Target, the addiction module toxin RelE from the Bacteroidota/Chlorobiota group: MAKRVIWSHQAHINRKEILQYWNERNKSNQYSRKLNELIKNAVIQISIFPKIGIPTDFEDVRCKTLKDYRIFYKEESDTISILSIWDCRKNPDEIKKIL

Starting binder, a nanobody of 123 residues: QVQLQESGGGLVQPGGSLRLSCAASGDIDKKLAIGWYRQAPGHQRELVAVKFKKMGIQYTESVKGRFTISRDNARKMVYLQMNSLKPEDTAVYYCNALIDDPGGGQFKIADYWGQGTQVTVSS

Predicted structure:
Amino acid sequence: MAKRVIWSHQAHINRKEILQYWNERNKSNQYSRKLNELIKNAVIQISIFPKIGIPTDFEDVRCKTLKDYRIFYKEESDTISILSIWDCRKNPDEIKKIL
Amino acid sequence: QVQLQESGGGLVQPGGSLRLSCAASGDIDKKLAIGWYRQAPGHQRELVAVKFKKMGIQYTESVKGRFTISRDNARKMVYLQMNSLKPEDTAVYYCNALIDDPGGGQFKIADYWGQGTQVTVSS
């Protein structure tokens, strides 16, 4: 079944910042609304198929790519924890600090 | 609130076909995924087919090529066309919707289920 989804504080902030970036860049919320729908759909897909993401170096943490972003999550017995949403264009060493 | 009601179940011989219907009512514009699950006696409820709003359709391996999920947005209906039915397809089939629930604040996803419809494939 679909596992219960828990958003970490960091992931919540990441999502808001990503959507705000596009609102400001485009002077419109049209793309950010589409992107938000894509993010939510990816999270639902993870909740149904927890093994869909690629394993990472962190124990029980997987990563699913969505456009220029990576969604990091952890599977537990009855929950999926969304840990962060990372912009793939940023320095990879920085992601270790938020995981 | 979302309400789901399945129909179209019944008794069919192996190799036969059935079309299940799921009527959705309520605030379904926030639907993120809709699909079909089934539960046979003594087994856990398992995914059959799911249609994501933005990510396409996924089927469990045992039904690929035989089952087809489809949607009629105007009538707020979701269908599962089941062809080449086998005894192992015998189960209660449930319609399921995952809805964005902004009332919960922090990205809550509400999980709605129908009451189920029995499909029996006689062997």
């Amino acid at each position: 079944m679909a596992k219960r989804v828990i958003w970490s504080h960091q992931a919540h902030i990441n999502r808001k910042e990503i959507l705000q970036y596009w609102n400001e860049r485009n002077k419109s919320n049209q793309y950010s609304r589409k992107l938000n729908e894509l993010i939510k759909n990816a999270v639902i897909q993870i909740s149904i198929f927890p093994k869909i993401g690629i394993p990472t170096d962190f124990e029980d943490v997987r990563c699913k790519t969505l456009k220029d972003y990576r969604i990091f999550y952890k599977e537990e017995s009855d929950t999926i924890s969304i840990l962060s949403i990372w912009d793939c264009r940023k320095n990879p060493d920085e992601i270790k600090k938020i995981l | 609130q979302v309400q789901l009601q399945e129909s179209g179940g019944g008794l069919v011989q192996p190799g036969g076909s059935l079309r299940l219907s799921c009527a959705a009512s309520g605030d379904i514009d926030k639907k993120l995924a809709i699909g079909w699950y089934r539960q046979a006696p003594g087994h856990q409820r398992e995914l059959v087919a799911v249609k994501f709003k933005k990510m396409g359709i996924q089927y469990t391996e045992s039904v690929k090529g035989r089952f087809t999920i489809s949607r009629d947005n105007a009538r707020k209906m979701v269908y599962l066309q089941m062809n080449s039915l086998k005894p192992e397809d015998t189960a209660v089939y449930y319609c399921n919707a995952l809805i964005d629930d902004p009332g919960g604040g922090q990205f809550k996803i509400a999980d709605y289920w129908g009451q189920g419809t029995q499909v029996t494939v006689s062997s």

The site centered on a helical stretch of the target, where E37, K40, N41 and Q45 lay among the nonpolar L38, A42, I44 and I48. Loop residues M1 and F49 and strand residue W7 extended the surface. The nanobody met it with all three CDR loops and part of its framework. Positions are numbered sequentially along each chain, not by an antibody scheme.

Every structure and outcome here came from computational prediction, not from an assay.

## Variant 1: positions 52 and 98

With F to Y at position 52 and L to R at position 98, the binder was predicted to hold the target less firmly than the starting design. In CDR2, F52 had lain against target I44, Q45, I48 and F49, while L98 in CDR3 touched I44 and I48. The variant could not be placed reliably on the target. A hydroxyl and a charge may have suited this largely nonpolar patch poorly, but their effects could not be separated.

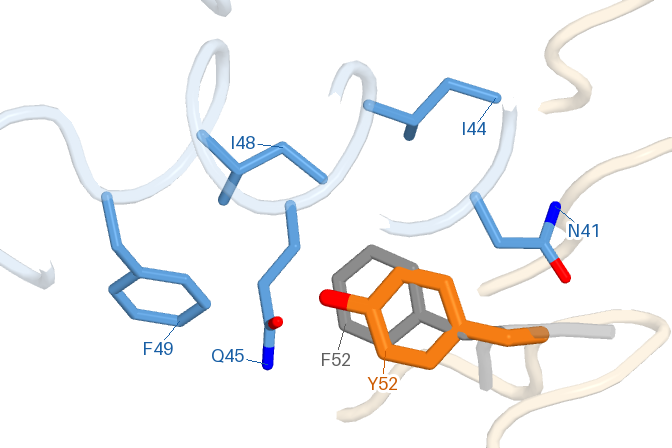
F to Y at binder position 52 near target I44, Q45, I48 and F49, with the old side chain gray, the new one orange and target residues blue. Here and below, any dashes link polar atoms that lie close in one sampled model; the description keeps to bonds found in a majority of the models.

## Variant 2: positions 54 and 104

The binder bearing K to L at position 54 and G to D at position 104 far outperformed the starting design in the prediction. In CDR2, L54 kept the lysine's contacts with target E37, L38 and N41, including a backbone hydrogen bond to N41. Position 104, in CDR3, had no consistent contact before or after. Leucine may have made a better neighbor for target L38, but the unchanged contacts did not explain the gain or show which change supplied it. Both were carried forward.

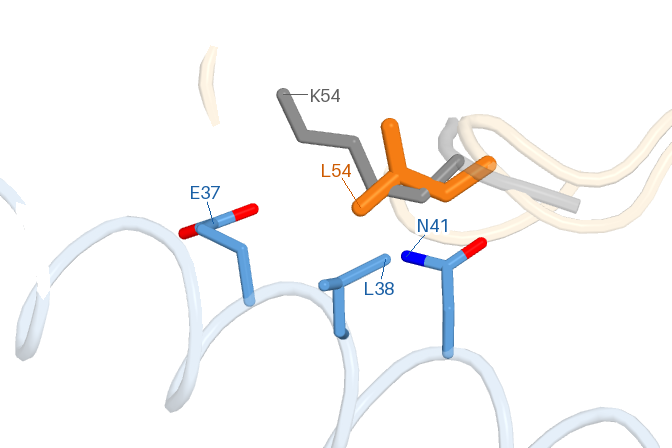
K to L at binder position 54, beside target E37, L38 and N41.

## Variant 3: positions 32 and 55

Changing L to E at position 32 and M to L at position 55 yielded a tighter predicted binder than the best design so far. In CDR1, L32 had rested on target K40 and I44. E32 kept I44 and formed two kinds of hydrogen bond with N41, one involving backbone, although it sat near the like charge of E37. In CDR2, L55 kept the methionine's contacts with N41, A42 and Q45, lost L38 and gained a backbone hydrogen bond to N41. The added bonds plausibly outweighed the repulsion and the loss of binder L98's contact with I44. Both changes were kept.

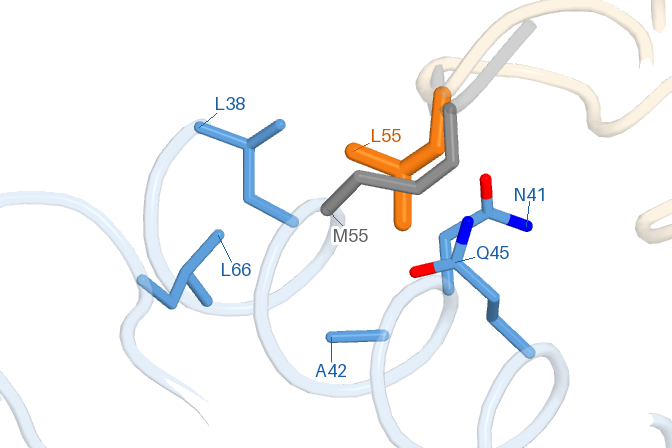
M to L at binder position 55, near target L38, N41, A42 and Q45.

## Variant 4: positions 54 and 58

For the binder carrying L to V at position 54 and Q to V at position 58, the computed association was strongly disfavored relative to the best design so far. The shorter V54 kept target L38 and N41 but no longer reached E37. V58, in CDR2, touched F49 as the glutamine had, and binder E32 gained a salt bridge with K40. These small shifts did not readily explain so large a loss.

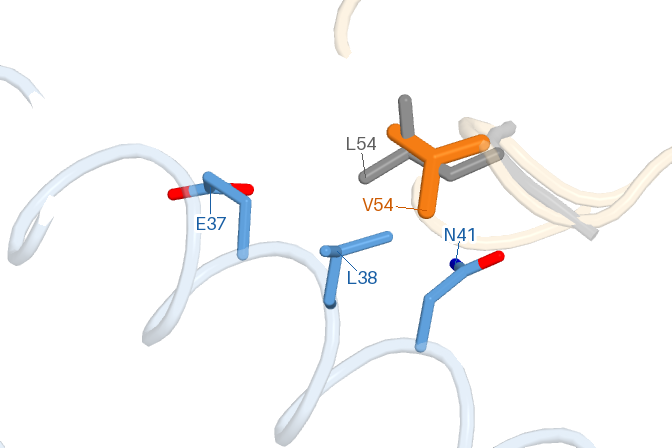
L to V at binder position 54, with target E37, L38 and N41.

## Variant 5: position 54

With L to I at position 54, the modelled binder held the target much less firmly than the best design so far. I54 still touched target E37, L38 and N41, but its backbone hydrogen bond to N41 disappeared, as did those that binder E32 and L55 made with N41. Isoleucine and leucine are isomers, so shape was the likely cause: this side chain apparently unsettled the neighboring bonds.

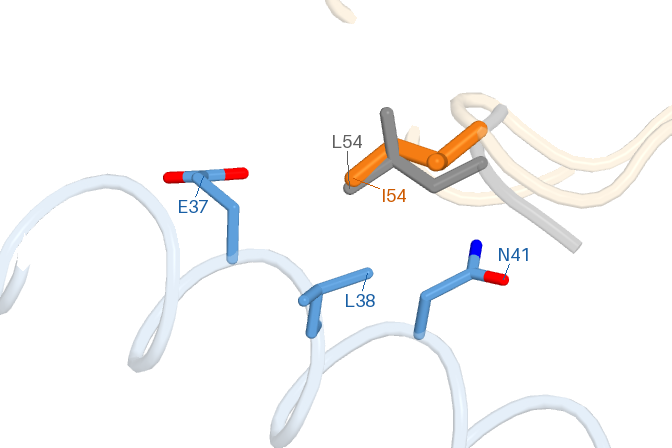
L to I at binder position 54, next to target E37, L38 and N41.

## Variant 6: positions 33 and 50

The binder bearing A to N at position 33 and V to W at position 50 was predicted to fall far short of the best design so far. In CDR1, A33 had only grazed target I44 and I48, while V50 in CDR2 rested on F49. No dependable binding geometry emerged for the variant. Both replacements were larger, so crowding was a possible cause.

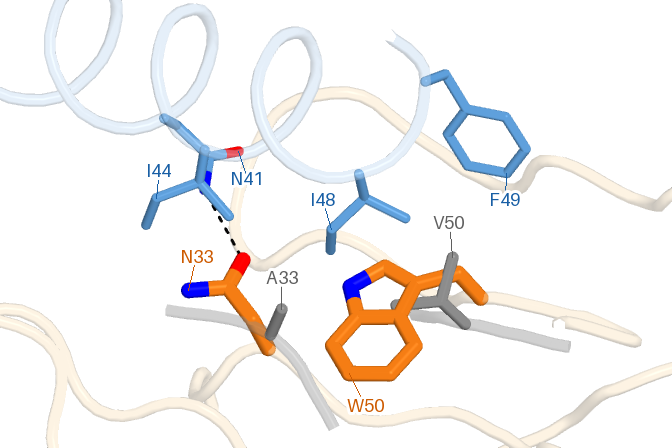
A to N at binder position 33 and V to W at position 50, near target I44, I48 and F49.

## Variant 7: positions 32 and 100

Changing E to Q at position 32 and D to I at position 100 gave a looser predicted binder than the best design so far. Q32 avoided the repulsion from target E37 and kept I44, but lost the hydrogen bonds to N41. In CDR3, I100 traded the aspartate's salt bridge with K40 for nonpolar contact with K40 and I44. Binder L55 also lost its bond to N41. New backbone hydrogen bonds from binder G105 to target H12 and R15 apparently did not compensate.

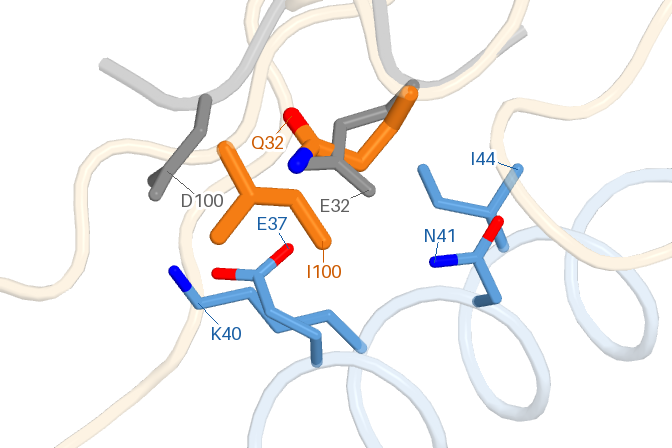
E to Q at binder position 32 and D to I at position 100, with target E37, K40, N41 and I44.

## Variant 8: positions 54 and 107

For the binder carrying L to V at position 54 and F to K at position 107, the predicted association was on par with the best design so far, which stayed in place. V54 again lost target E37 while keeping its backbone hydrogen bond to N41. In CDR3, F107 had touched W7, whereas K107 found no lasting partner. Valine at 54 was therefore tolerable in this pairing. Either the change at 58 had driven the loss in variant 4, or K107 offset a cost here.

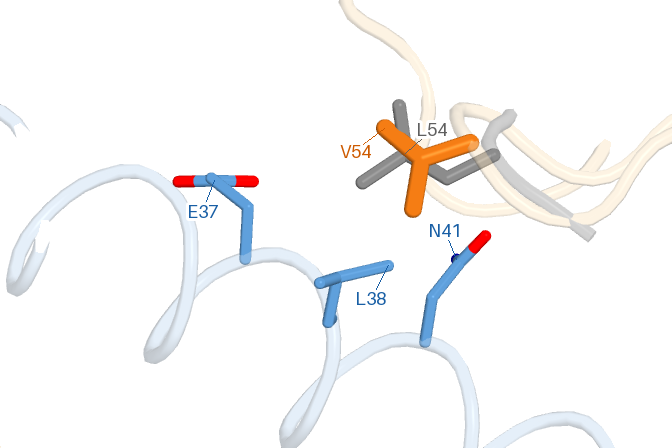
L to V at binder position 54, alongside target E37, L38 and N41.

## Variant 9: positions 52 and 98

With F to Y at position 52 and L to F at position 98, the binder was expected to hold the target far less firmly than the best design so far. Y52 kept target I44 and Q45 but lost I48 and F49. F98 added I44 to the leucine's contacts with A2 and I48. Despite some gains elsewhere, binder V50 lost F49, and E32 and L54 each lost an interaction with N41. The extra bulk may have displaced CDR2, though tyrosine at 52 was again not tested alone.

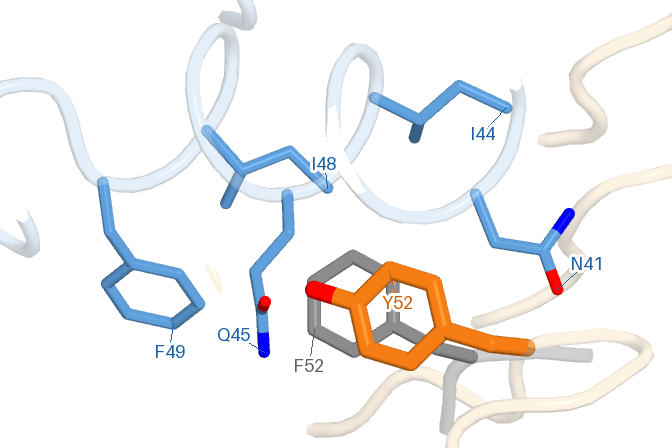
F to Y at binder position 52, near target N41, I44, Q45, I48 and F49.

## Variant 10: position 100

The binder bearing D to V at position 100 greatly underperformed the best design so far in the model. V100 lay against target K40 and I44, but could not form the aspartate's salt bridge with K40. Binder E32 picked up a salt bridge to that lysine, and G105 gained a backbone hydrogen bond to R15. Because this change stood alone, it suggested that K40 was best served by an acid at position 100 specifically.

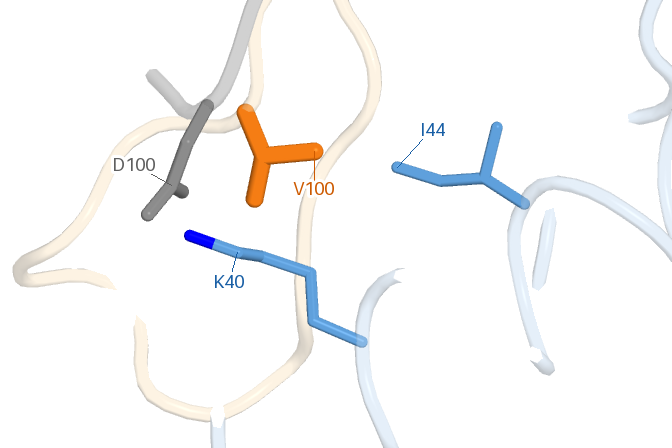
D to V at binder position 100, beside target K40 and I44.

## Variant 11: position 106

Changing Q to R at position 106 produced a looser predicted binder than the best design so far. The CDR3 glutamine had only brushed target H12, and the arginine made fuller contact with it. The contacts thus did not explain the loss. Added positive charge may have been unwelcome on a target rich in lysine and arginine.

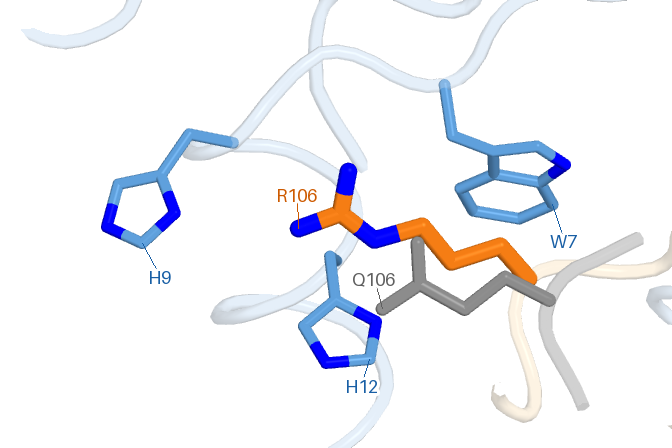
Q to R at binder position 106, near target W7, H9 and H12.

## Variant 12: positions 54 and 109

For the binder carrying L to P at position 54 and I to R at position 109, the modelled association was heavily disfavored relative to the best design so far. L54 had touched target E37, L38 and N41, and I109 in CDR3 had rested on I44. The variant's position on the target was too uncertain to assign contacts. Proline restricts the backbone and lacks an amide hydrogen, while arginine put a charge at a nonpolar contact, so either could have been responsible.

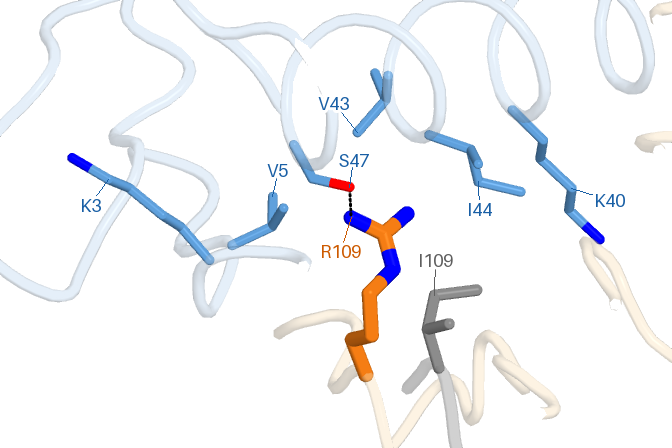
I to R at binder position 109, with target K40, V43, I44 and S47.

## Variant 13: positions 32 and 100

With E to A at position 32 and D to S at position 100, the binder's predicted hold was much weaker than that of the best design so far. A32 made only glancing contact with target N41 and I44, and S100 touched K40 without a salt bridge. Binder L55 lost its hydrogen bond to N41 too. As in variant 7, replacing both acids removed polar links to K40 and N41, which probably accounted for the loss.

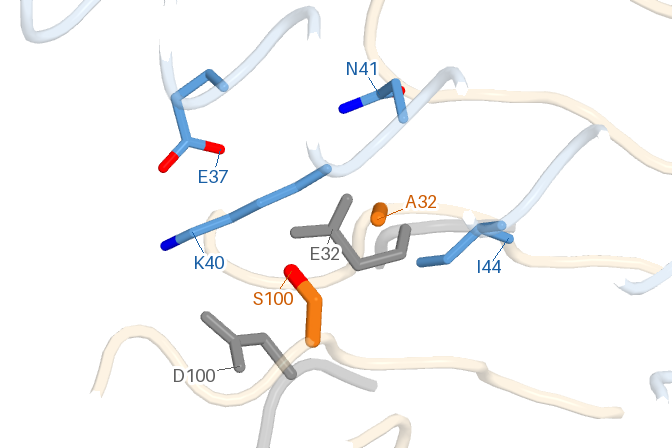
E to A at binder position 32 and D to S at position 100, near target E37, K40, N41 and I44.

## Variant 14: positions 58 and 100

The binder bearing Q to E at position 58 and D to V at position 100 underperformed the best design so far in the prediction. E58 kept the contact with target F49. V100 again gave up the salt bridge to K40, and binder E32 again formed one. The loss was milder than with V100 alone, hinting that E58 helped, although its contacts did not show how.

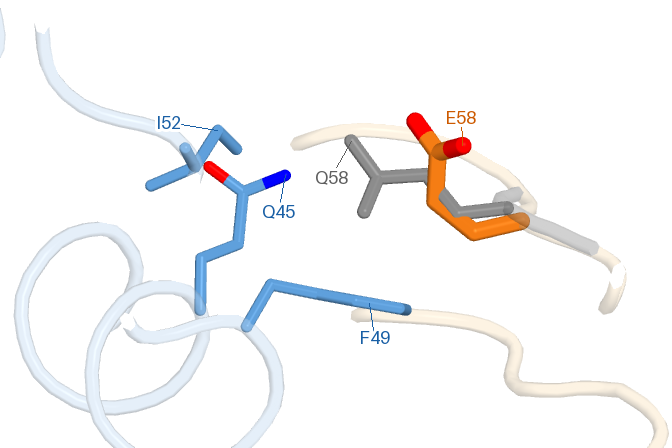
Q to E at binder position 58, beside target Q45, F49 and I52.

## Variant 15: position 102

Changing P to D at position 102 yielded a tighter computed binder than the best design so far, and the change was carried forward. Neither residue at this CDR3 position contacted the target consistently, so contacts offered no explanation. Removing proline may have let the loop settle differently, or the negative charge may have attracted the basic target from a distance.

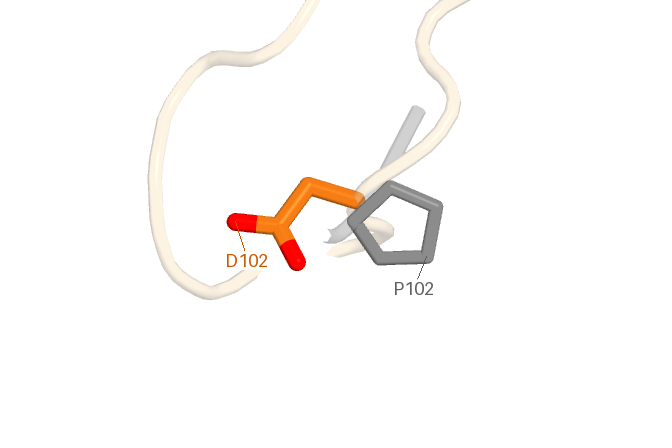
P to D at binder position 102, with no target residue close enough to be drawn.

## Variant 16: positions 58 and 106

For the binder carrying Q to R at both positions 58 and 106, the predicted association was strongly disfavored relative to the best design so far. In that design Q58 touched target F49 and hydrogen-bonded to Q45. R58 kept F49 and reached I52 but lost the bond, while R106 again leaned on H12. R106 had already been unfavorable alone, and the lost bond or second positive charge may have deepened the cost.

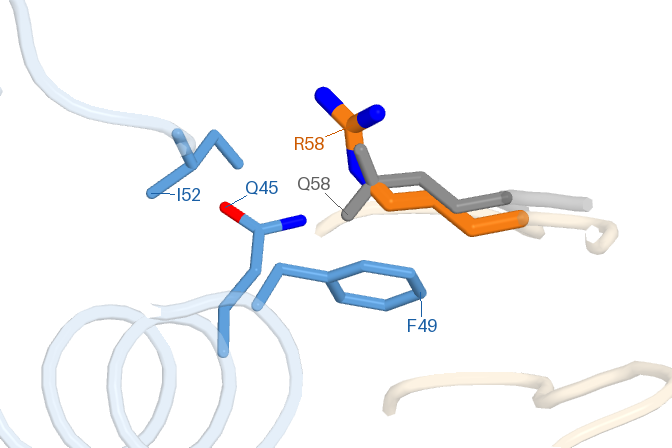
Q to R at binder position 58, near target Q45, F49 and I52.

## Variant 17: position 107

With F to I at position 107, the binder was predicted to hold the target less firmly than the best design so far. I107 kept the phenylalanine's contacts with target W7 and K40 and added V43, so lost partners were not the explanation. A flat ring may have fitted W7 better than a branched chain, although the lysine in variant 8 suggested that a ring was not essential.

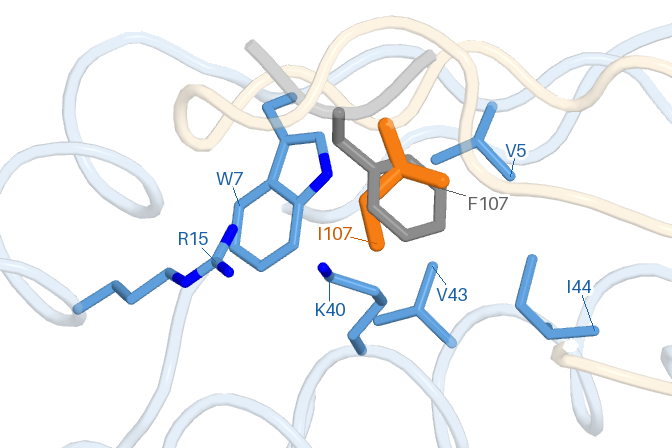
F to I at binder position 107, with target W7, K40, V43 and I44.

## The resulting design

The best design overall was variant 15: QVQLQESGGGLVQPGGSLRLSCAASGDIDKKEAIGWYRQAPGHQRELVAVKFKLLGIQYTESVKGRFTISRDNARKMVYLQMNSLKPEDTAVYYCNALIDDDGDGQFKIADYWGQGTQVTVSS

It carried L to E at position 32, K to L at 54, M to L at 55, P to D at 102 and G to D at 104. Its interface was modelled with confidence, and its predicted binding was far better than that of the starting design.

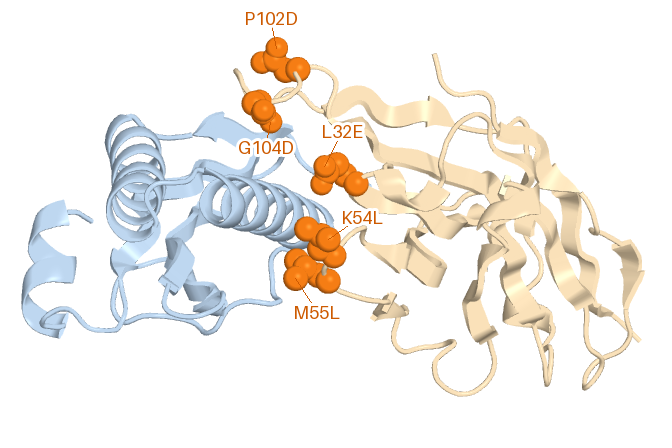
The final complex, with the target pale blue, the binder pale orange and side chains that differ from the start shown as orange spheres.

The predictions favored a binder that surrounded target N41 with hydrogen bonds, using glutamate at 32 and the backbone-mediated bonds of K53, L54 and L55. They favored aspartate at 100 for target K40, and the binder's K53 remained paired with E37. The nonpolar patch of target I44, I48 and F49 was covered by binder L47, V50, F52, L98 and I109, and every variant that enlarged one of these or made it polar fared worse, though always with a second change. Leucine at 54 and 55, glutamine at 58 facing target Q45, and phenylalanine at 107 against W7 completed the favored set, with aspartates at 102 and 104 that made no steady contact.

The clearest changes to avoid, each tested alone, were isoleucine at 54 or 107, valine at 100 and arginine at 106. Every variant that introduced arginine fared worse, and added contacts did not make up for lost polar links to target K40 and N41.